The chemical problem here is to cover a surface where greasy and charged side chains sit close together. The target, a PadR family transcriptional regulator from a Thermoplasmatales archaeon, presents isoleucines, methionines and phenylalanines among lysines, arginines and glutamates. All structures and binding effects below come from computation, not measurement.

Target sequence: MFEDKDLKIKEAIKLMLLNCIKERKMHGYALMKKISEERGKKTSTGVIYPMLAELEEDGLIKSEKDKQNKKFYKLTIKGLRYLNRRKEKLKEITEHMNKIREFEKMGAGQLRDALRTAFIKFDILNEKQKKRISKILKNASKEIRYIVEFGE

Starting 68-residue minibinder: DEEEERIVRRARSAILALKLVYLDPDEEEGDGEEGIDRAFNRAFYDAFSEGVVAEARRELAAVRRRRQ

Computed backbone of the complex, before any changes:
């Protein structure tokens, strides 16, 4: 019911690529960095370059070379039409992603990374370390719930 | 109905955004589930997406009650 079978992660990233290219022509490496920034998650050239190749094969973008013989991409008319048909959906997804990234940046991401580290090293933590971490986690849970439910 | 469709559409968009932030493309197909880093990201995706679904269900129930 709440899964979108018509638009998966790969297709959503392709729409994000089209949107970046619509705003200005861009090189592949710059597109990789922009997508990684928008997702808040590293997205390698091994993921991005095959997607760019598929978009060009489908006639949605076109590659050209600049004066330095570096490859850059431009949106085709077909690509613009394809993007415009999905513009409102991309806008909604982008707004949700921005909220999630703000939540991550306010400290949730750092907490997740700290928990992962503690779990990886759990077997070598002594009992004092375990007790101190446990107290921090329980207190944080209580404080966050209080703020959300009652304010401040 | 139009209000119910809007609720479902917004929930679907929120879930896809969670996938974009926390998951890799191959994880949606079930191919590349390896390592502790992916397990933690998956756990956050699961917890947050469950919350999105629960809220959407509450909204749908409220819409249906108002139509009596």
């Amino acid at each position: 019911m709440f899964e979108d079978k018509d638009l998966k992660i790969k297709e959503a990233i392709k729409l994000m690529l089209l949107n970046c290219i619509k705003e200005r022509k861009m090189h592949g490496y710059a597109l990789m960095k922009k997508i990684s920034e928008e997702r808040g998650k590293k997205t390698s050239t091994g993921v991005i370059y095959p997607m760019l190749a598929e978009l060009e094969e489908d006639g949605l973008i076109k590659s050209e070379k600049d004066k330095q013989n570096k490859k850059f991409y431009k949106l085709t008319i077909k690509g613009l039409r394809y993007l415009n048909r999905r513009k409102e959906k991309l806008k909604e997804i982008t707004e949700h992603m921005n909220k999630i990234r703000e939540f991550e940046k306010m400290g949730a991401g750092q907490l997740r990374d700290a928990l992962r580290t503690a779990f990886i090293k759990f077997d070598i933590l002594n009992e004092k370390q375990k007790k101190r971490i446990s107290k921090i986690l329980k207190n944080a849970s209580k404080e966050i719930r209080y703020i959300v439910e009652f304010g401040e | 109905d139009e209000e119910e469709e809007r609720i479902v559409r917004r929930a679907r968009s929120a879930i896809l955004a969670l996938k974009l932030v926390y998951l890799d493309p191959d994880e949606e197909e079930g191919d590349g589930e390896e390592g502790i880093d992916r397990a933690f990201n998956r756990a956050f995706y699961d917890a947050f997406s469950e919350g999105v679904v629960a809220e959407a269900r509450r909204e749908l129930a409220a819409v249906r009650r108002r139509r009596q």

The binder touches the target mainly through helices 1 and 3, with a loop and helix 2 between them. Each variant is compared with the parent sequence, meaning the best design so far. Replacements are always in the binder, and target residues are labelled as such.

Predicted binding by the K19V/L23K variant trails far behind that of the parent sequence. K19 in helix 1 forms a salt bridge with target E3 and lies against target I9, while loop residue L23 makes a backbone hydrogen bond to target R39. Valine cannot keep the bridge, and a new lysine near target R39 and K41 may be repelled. The variant cannot be placed reliably, so both explanations are inferences.

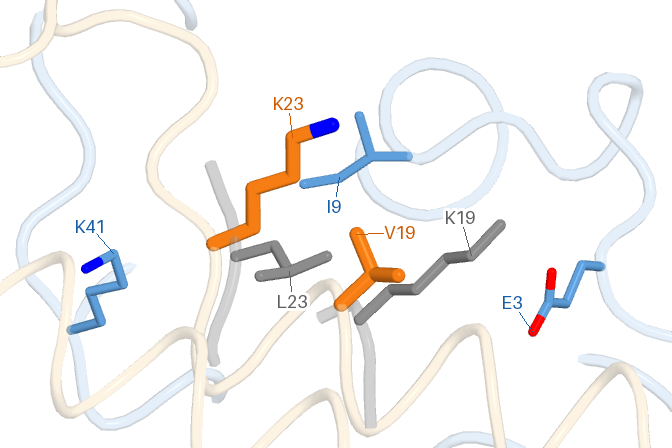
L23K and K19V are shown near target E3, I9 and K41, with old side chains in gray, new ones in orange and target residues in blue. Dashes in these pictures mark polar contacts in a single prediction; the text counts only contacts that most of the models share.

On this prediction, E28A with F44W would make binding about the same. Alanine gives up the contacts that E28 in helix 2 makes with target K8 and I9, including a hydrogen bond to the latter's backbone. In helix 3, tryptophan rests on target R112 as phenylalanine does, and L60 picks up target F2. Either the E28 contacts are worth little or the other changes offset them. The parent sequence stays.

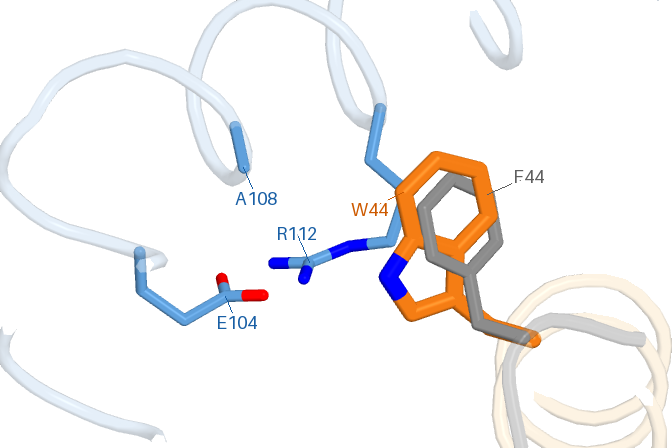
F44W is shown with target E104, A108 and R112.

The L20E/I36M variant is expected to bind far less strongly. L20 in helix 1 nestles among target I9, A12, I13, M16 and M97, and I36 in helix 3 meets target F119 and I120. No dependable bound structure emerges, but the cost of burying a carboxylate in that hydrophobic pocket seems a likelier cause than the mild change to methionine.

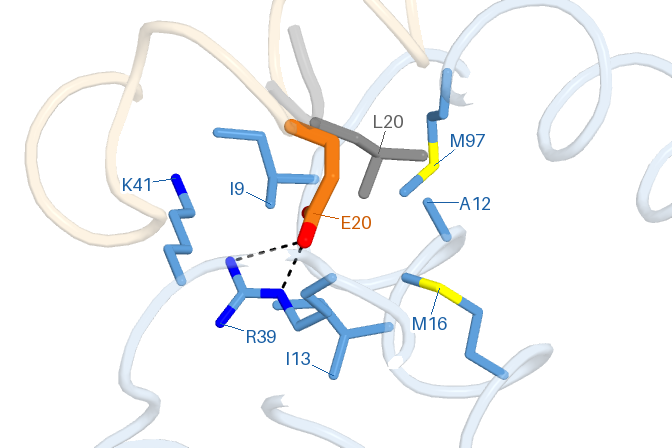
L20E is shown with target I9, A12, I13, M16 and M97.

Against this target, the R12K/L20S variant is predicted to be a worse binder than the parent sequence. Serine keeps the backbone hydrogen bond to target R39 but reaches only M97 in the target's pocket, which probably leaves it underfilled. Earlier in helix 1, K12 trades arginine's hydrogen bond to the backbone of target M1 for a salt bridge with target D4, so it may share the blame.

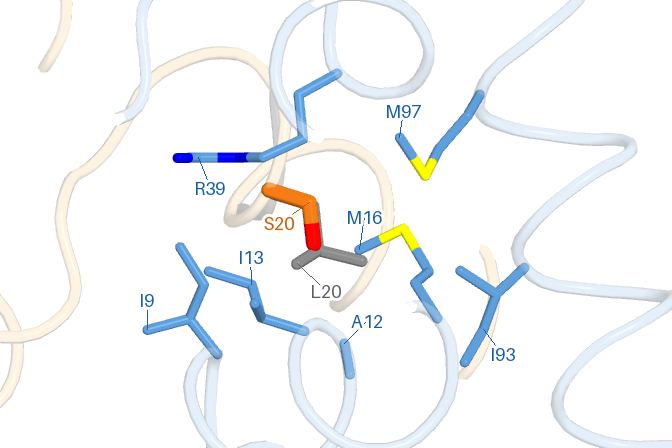
L20S is shown with target I9, A12, I13, M16, R39 and M97.

With L18I and D37L, the binder's modelled hold on the target loosens. Position 18 in helix 1 touches target I100 either way. In helix 3, L37 still lies against target R116 but cannot form aspartate's salt bridge with it. That lost charge pairing is a plausible cause, although β-branched isoleucine also suits a helix less well than leucine.

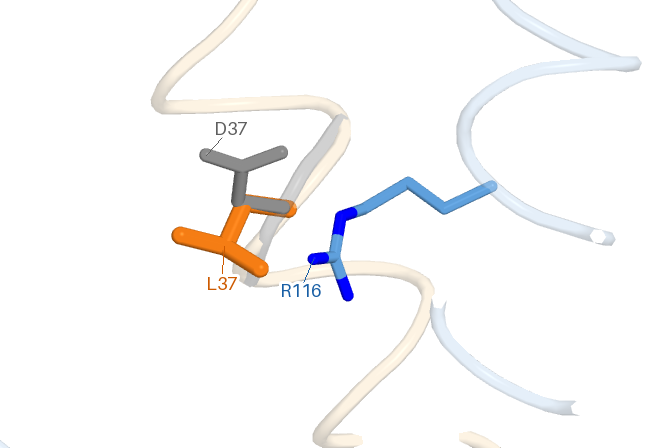
D37L is shown beside target R116.

Modelling suggests that, with A17D and L23V, the binder loses much of its affinity. The small A17 in helix 1 fits against target H96 and M97, where aspartate would add both bulk and a charge that is hard to solvate. Valine could in principle keep the backbone hydrogen bond of L23. That points toward A17D, though there is no trustworthy structure to confirm it.

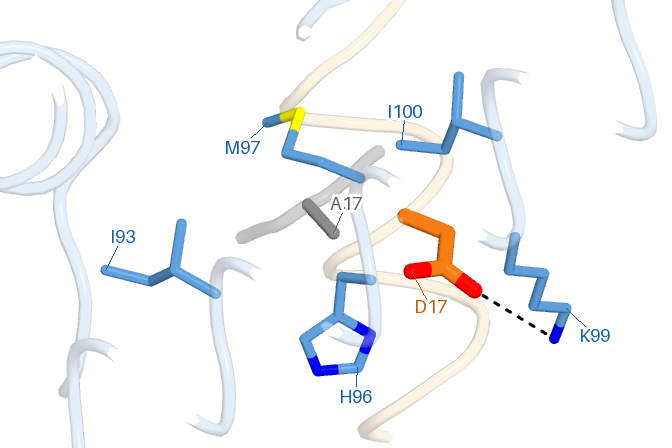
A17D is shown with target I93, H96, M97 and I100.

Computed binding by the L16D/V21Y variant falls short of that of the parent sequence. L16 in helix 1 lies against target L7, A12 and I93. Aspartate loses target A12 but finds a salt bridge with target K89. Tyrosine extends position 21 from target I100 alone to neighbours including R39, M97 and E104. These additions may not repay the cost of putting a charge on a nonpolar patch, or the ring may itself be too bulky.

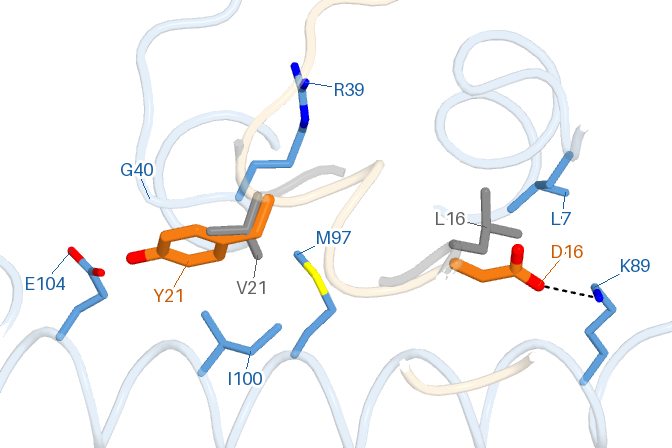
V21Y and L16D are shown with target L7, R39, K89, M97, I100 and E104.

On this prediction, R10Q with Y22F would make binding stronger. In helix 1, R10 only grazes target H96, whereas Q10 hydrogen-bonds to it through both side chain and backbone. At the end of that helix, F22 gives up tyrosine's hydrogen bond to target E104 and its packing there and on target I100, and rests on target R112 instead. L23 also gains contact with target I9. Either replacement could be responsible, and both enter the parent sequence.

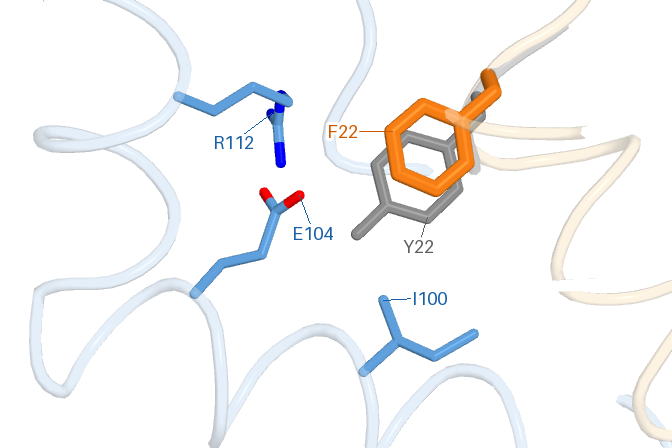
Y22F is shown with target I100, E104 and R112.

The L20R/D37Q variant is expected to bind far less strongly. D37 only brushes target R116 and I120 in the current parent sequence, so suspicion falls on the arginine, which would push a long, charged side chain into the hydrophobic pocket. No reliable complex is obtained, but this reading fits the glutamate and serine variants at position 20.

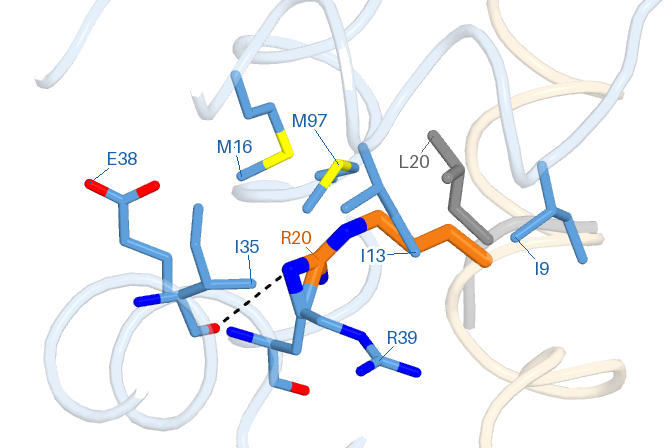
L20R is shown with target I9, I13, M16, R39 and M97.

The Q10R/L16D variant is predicted to be a worse binder than the parent sequence. Restoring arginine keeps the backbone hydrogen bond with target H96 but removes the side-chain one. D16 again loses target A12, and this time sits near the like charge of target D6. Both replacements may contribute.

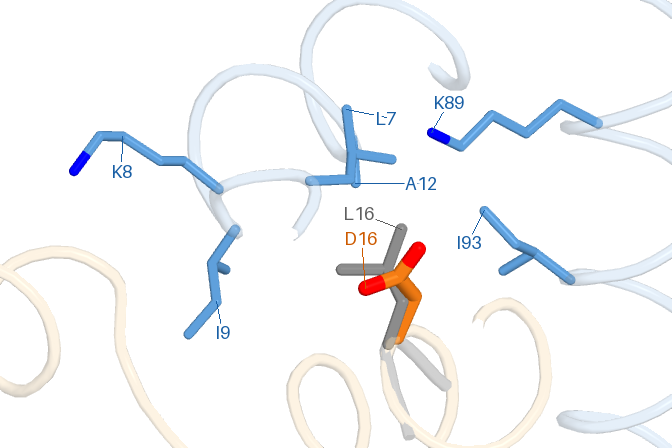
L16D is shown with target L7, A12, K89 and I93.

With L16M and D24E, the binder's modelled hold tightens. Methionine keeps leucine's contacts with target L7, A12 and I93 and also reaches target K8 and I9. In the loop, D24 pairs with target K41, while the longer E24 bridges to both R39 and K41 of the target. Each replacement preserves the chemistry and adds reach, which may explain the gain. Both are carried forward.

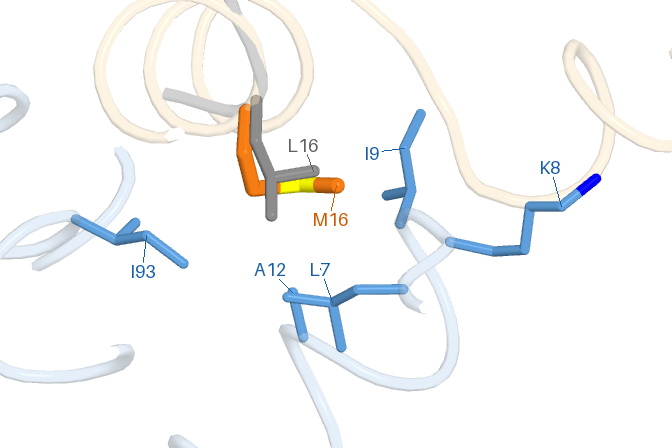
L16M is shown with target L7, K8, I9, A12 and I93.

Modelling suggests that, with A14M, F22Y, L23D and N41Q, the binder loses a great deal of affinity. M14 in helix 1 adds target I100 to alanine's contact with target H96, and Y22 returns from target R112 to I100 and E104. D23 keeps the loop's backbone hydrogen bonds but loses target I9, while position 41 in helix 3 switches its hydrogen bond from target R116 to target K41. Q10 also loses its backbone bond with target H96, and S13 its bond to target E92. Helix 1 may be seated less well, but no single cause stands out.

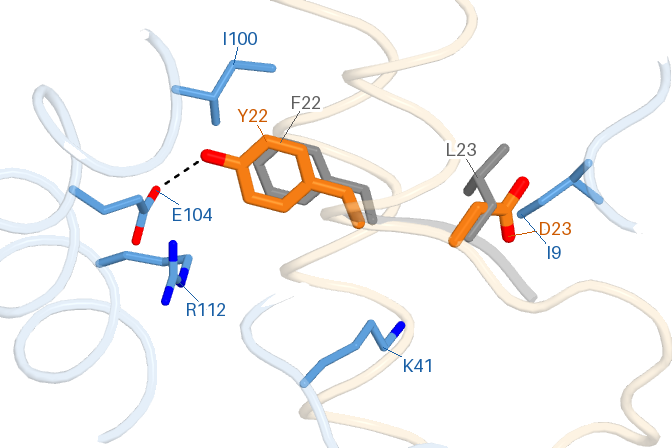
F22Y and L23D are shown with target I9, K41, I100, E104 and R112.

Predicted binding by the R12K/V21D/F40M/A56M variant lags far behind that of the parent sequence. In the parent, R12 holds the target's N-terminus and V21 touches target I100. In helix 3, F40 covers target L115, R116 and F119, and A56 meets target F2. Aspartate against isoleucine looks costly, and M56 may crowd the target's ring, but without a credible structure these remain guesses.

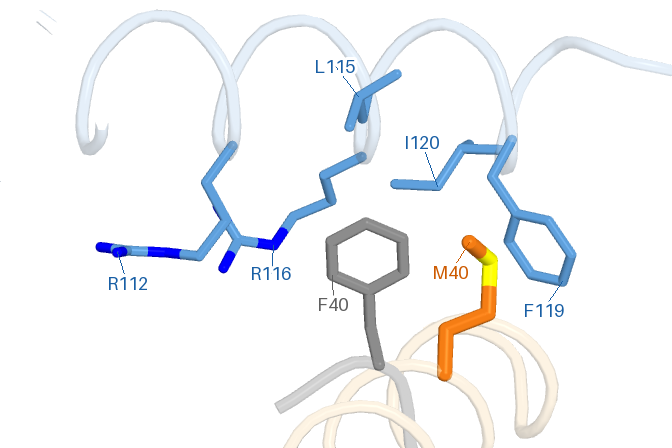
F40M is laid onto the parent's pose, with target R112, L115, R116, F119 and I120.

On this prediction, S13A, F40I, E55S and V63A together would make binding stronger. A13 loses serine's hydrogen bond to target E92 but stays against target E92 and I93. I40 keeps target R116 and F119 while letting go of target L115. Positions 55 and 63 in helix 3 make no lasting target contact before or after. The contacts do not explain the gain, though alanine's preference for helices may help. All four replacements join the parent sequence.

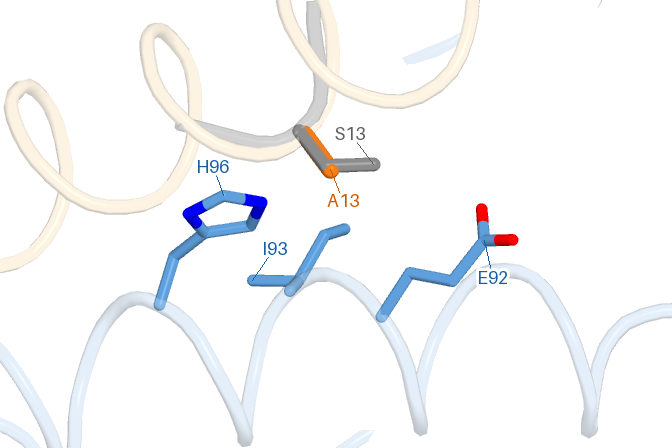
S13A is shown with target E92, I93 and H96.

The K19L/E24Y variant is expected to bind far less strongly. It removes the charges that pair K19 with target E3 and E24 with target K41, and no convincing bound arrangement is found. Taken with the earlier K19V variant, this suggests that the lysine matters, although it is never replaced alone.

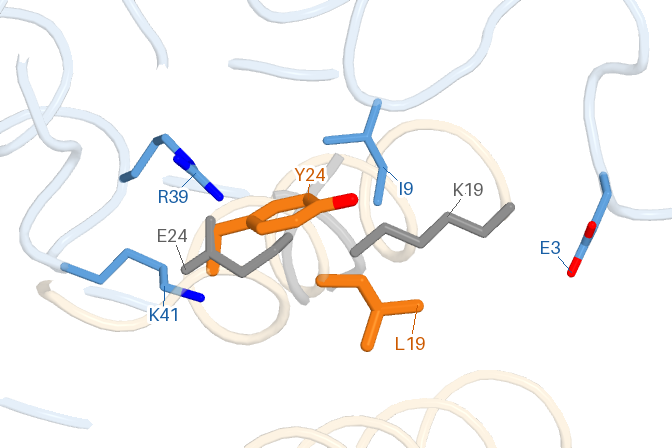
E24Y and K19L are laid onto the parent's pose, with target E3, I9, R39 and K41.

The I36L/R57E variant is predicted to be about as good a binder as the parent sequence. Position 36 shifts from target F119 to target I120, exchanging one nonpolar contact for another. Farther along helix 3, position 57 touches target F2 with either charge. V8 regains target F2, while R12 loses its hydrogen bond to target M1. The changes appear to balance, and neither replacement is kept.

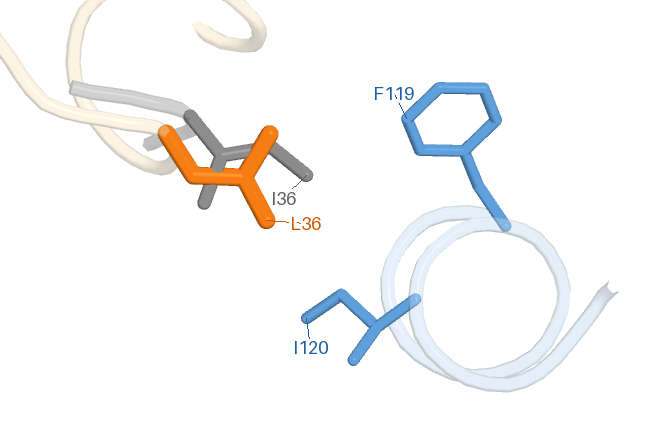
I36L is shown with target F119 and I120.

The best design overall therefore carries R10Q, S13A, L16M, Y22F, D24E, F40I, E55S and V63A. It is predicted to bind far better than the starting design, and its interface is modelled with confidence.

Final sequence: DEEEERIVRQARAAIMALKLVFLEPDEEEGDGEEGIDRAINRAFYDAFSEGVVASARRELAAARRRRQ

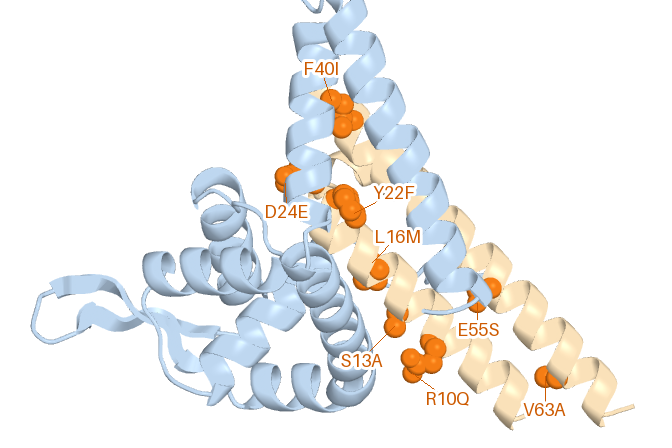
The whole final complex is shown with the target in pale blue, the binder in pale orange and side chains that differ from the start as orange spheres.

For this target, the predictions favor a nonpolar face on binder helix 1: leucine at 20 in the pocket around target I13, M16 and M97, methionine at 16, alanines at 13 and 17, and valine at 21. Around that face they favor matched polar partners, with Q10 at target H96, K19 at target E3 and an acidic residue at 24 near target K41. Phenylalanine at 22 and leucine at 23 accompany the better designs. Helix 3 supplies hydrophobic side chains at 36 and 40 for target F119 and an aspartate at 37 for target R116, and it appears to tolerate some exchanges among nonpolar residues.

The predictions disfavor charge at 16, 17, 20, 21 or 23, a small polar residue at 20, and removal of the salt bridges at 19, 24 and 37. Since every variant combines replacements, the firmest lessons are the recurring ones, above all keeping positions 16 and 20 hydrophobic.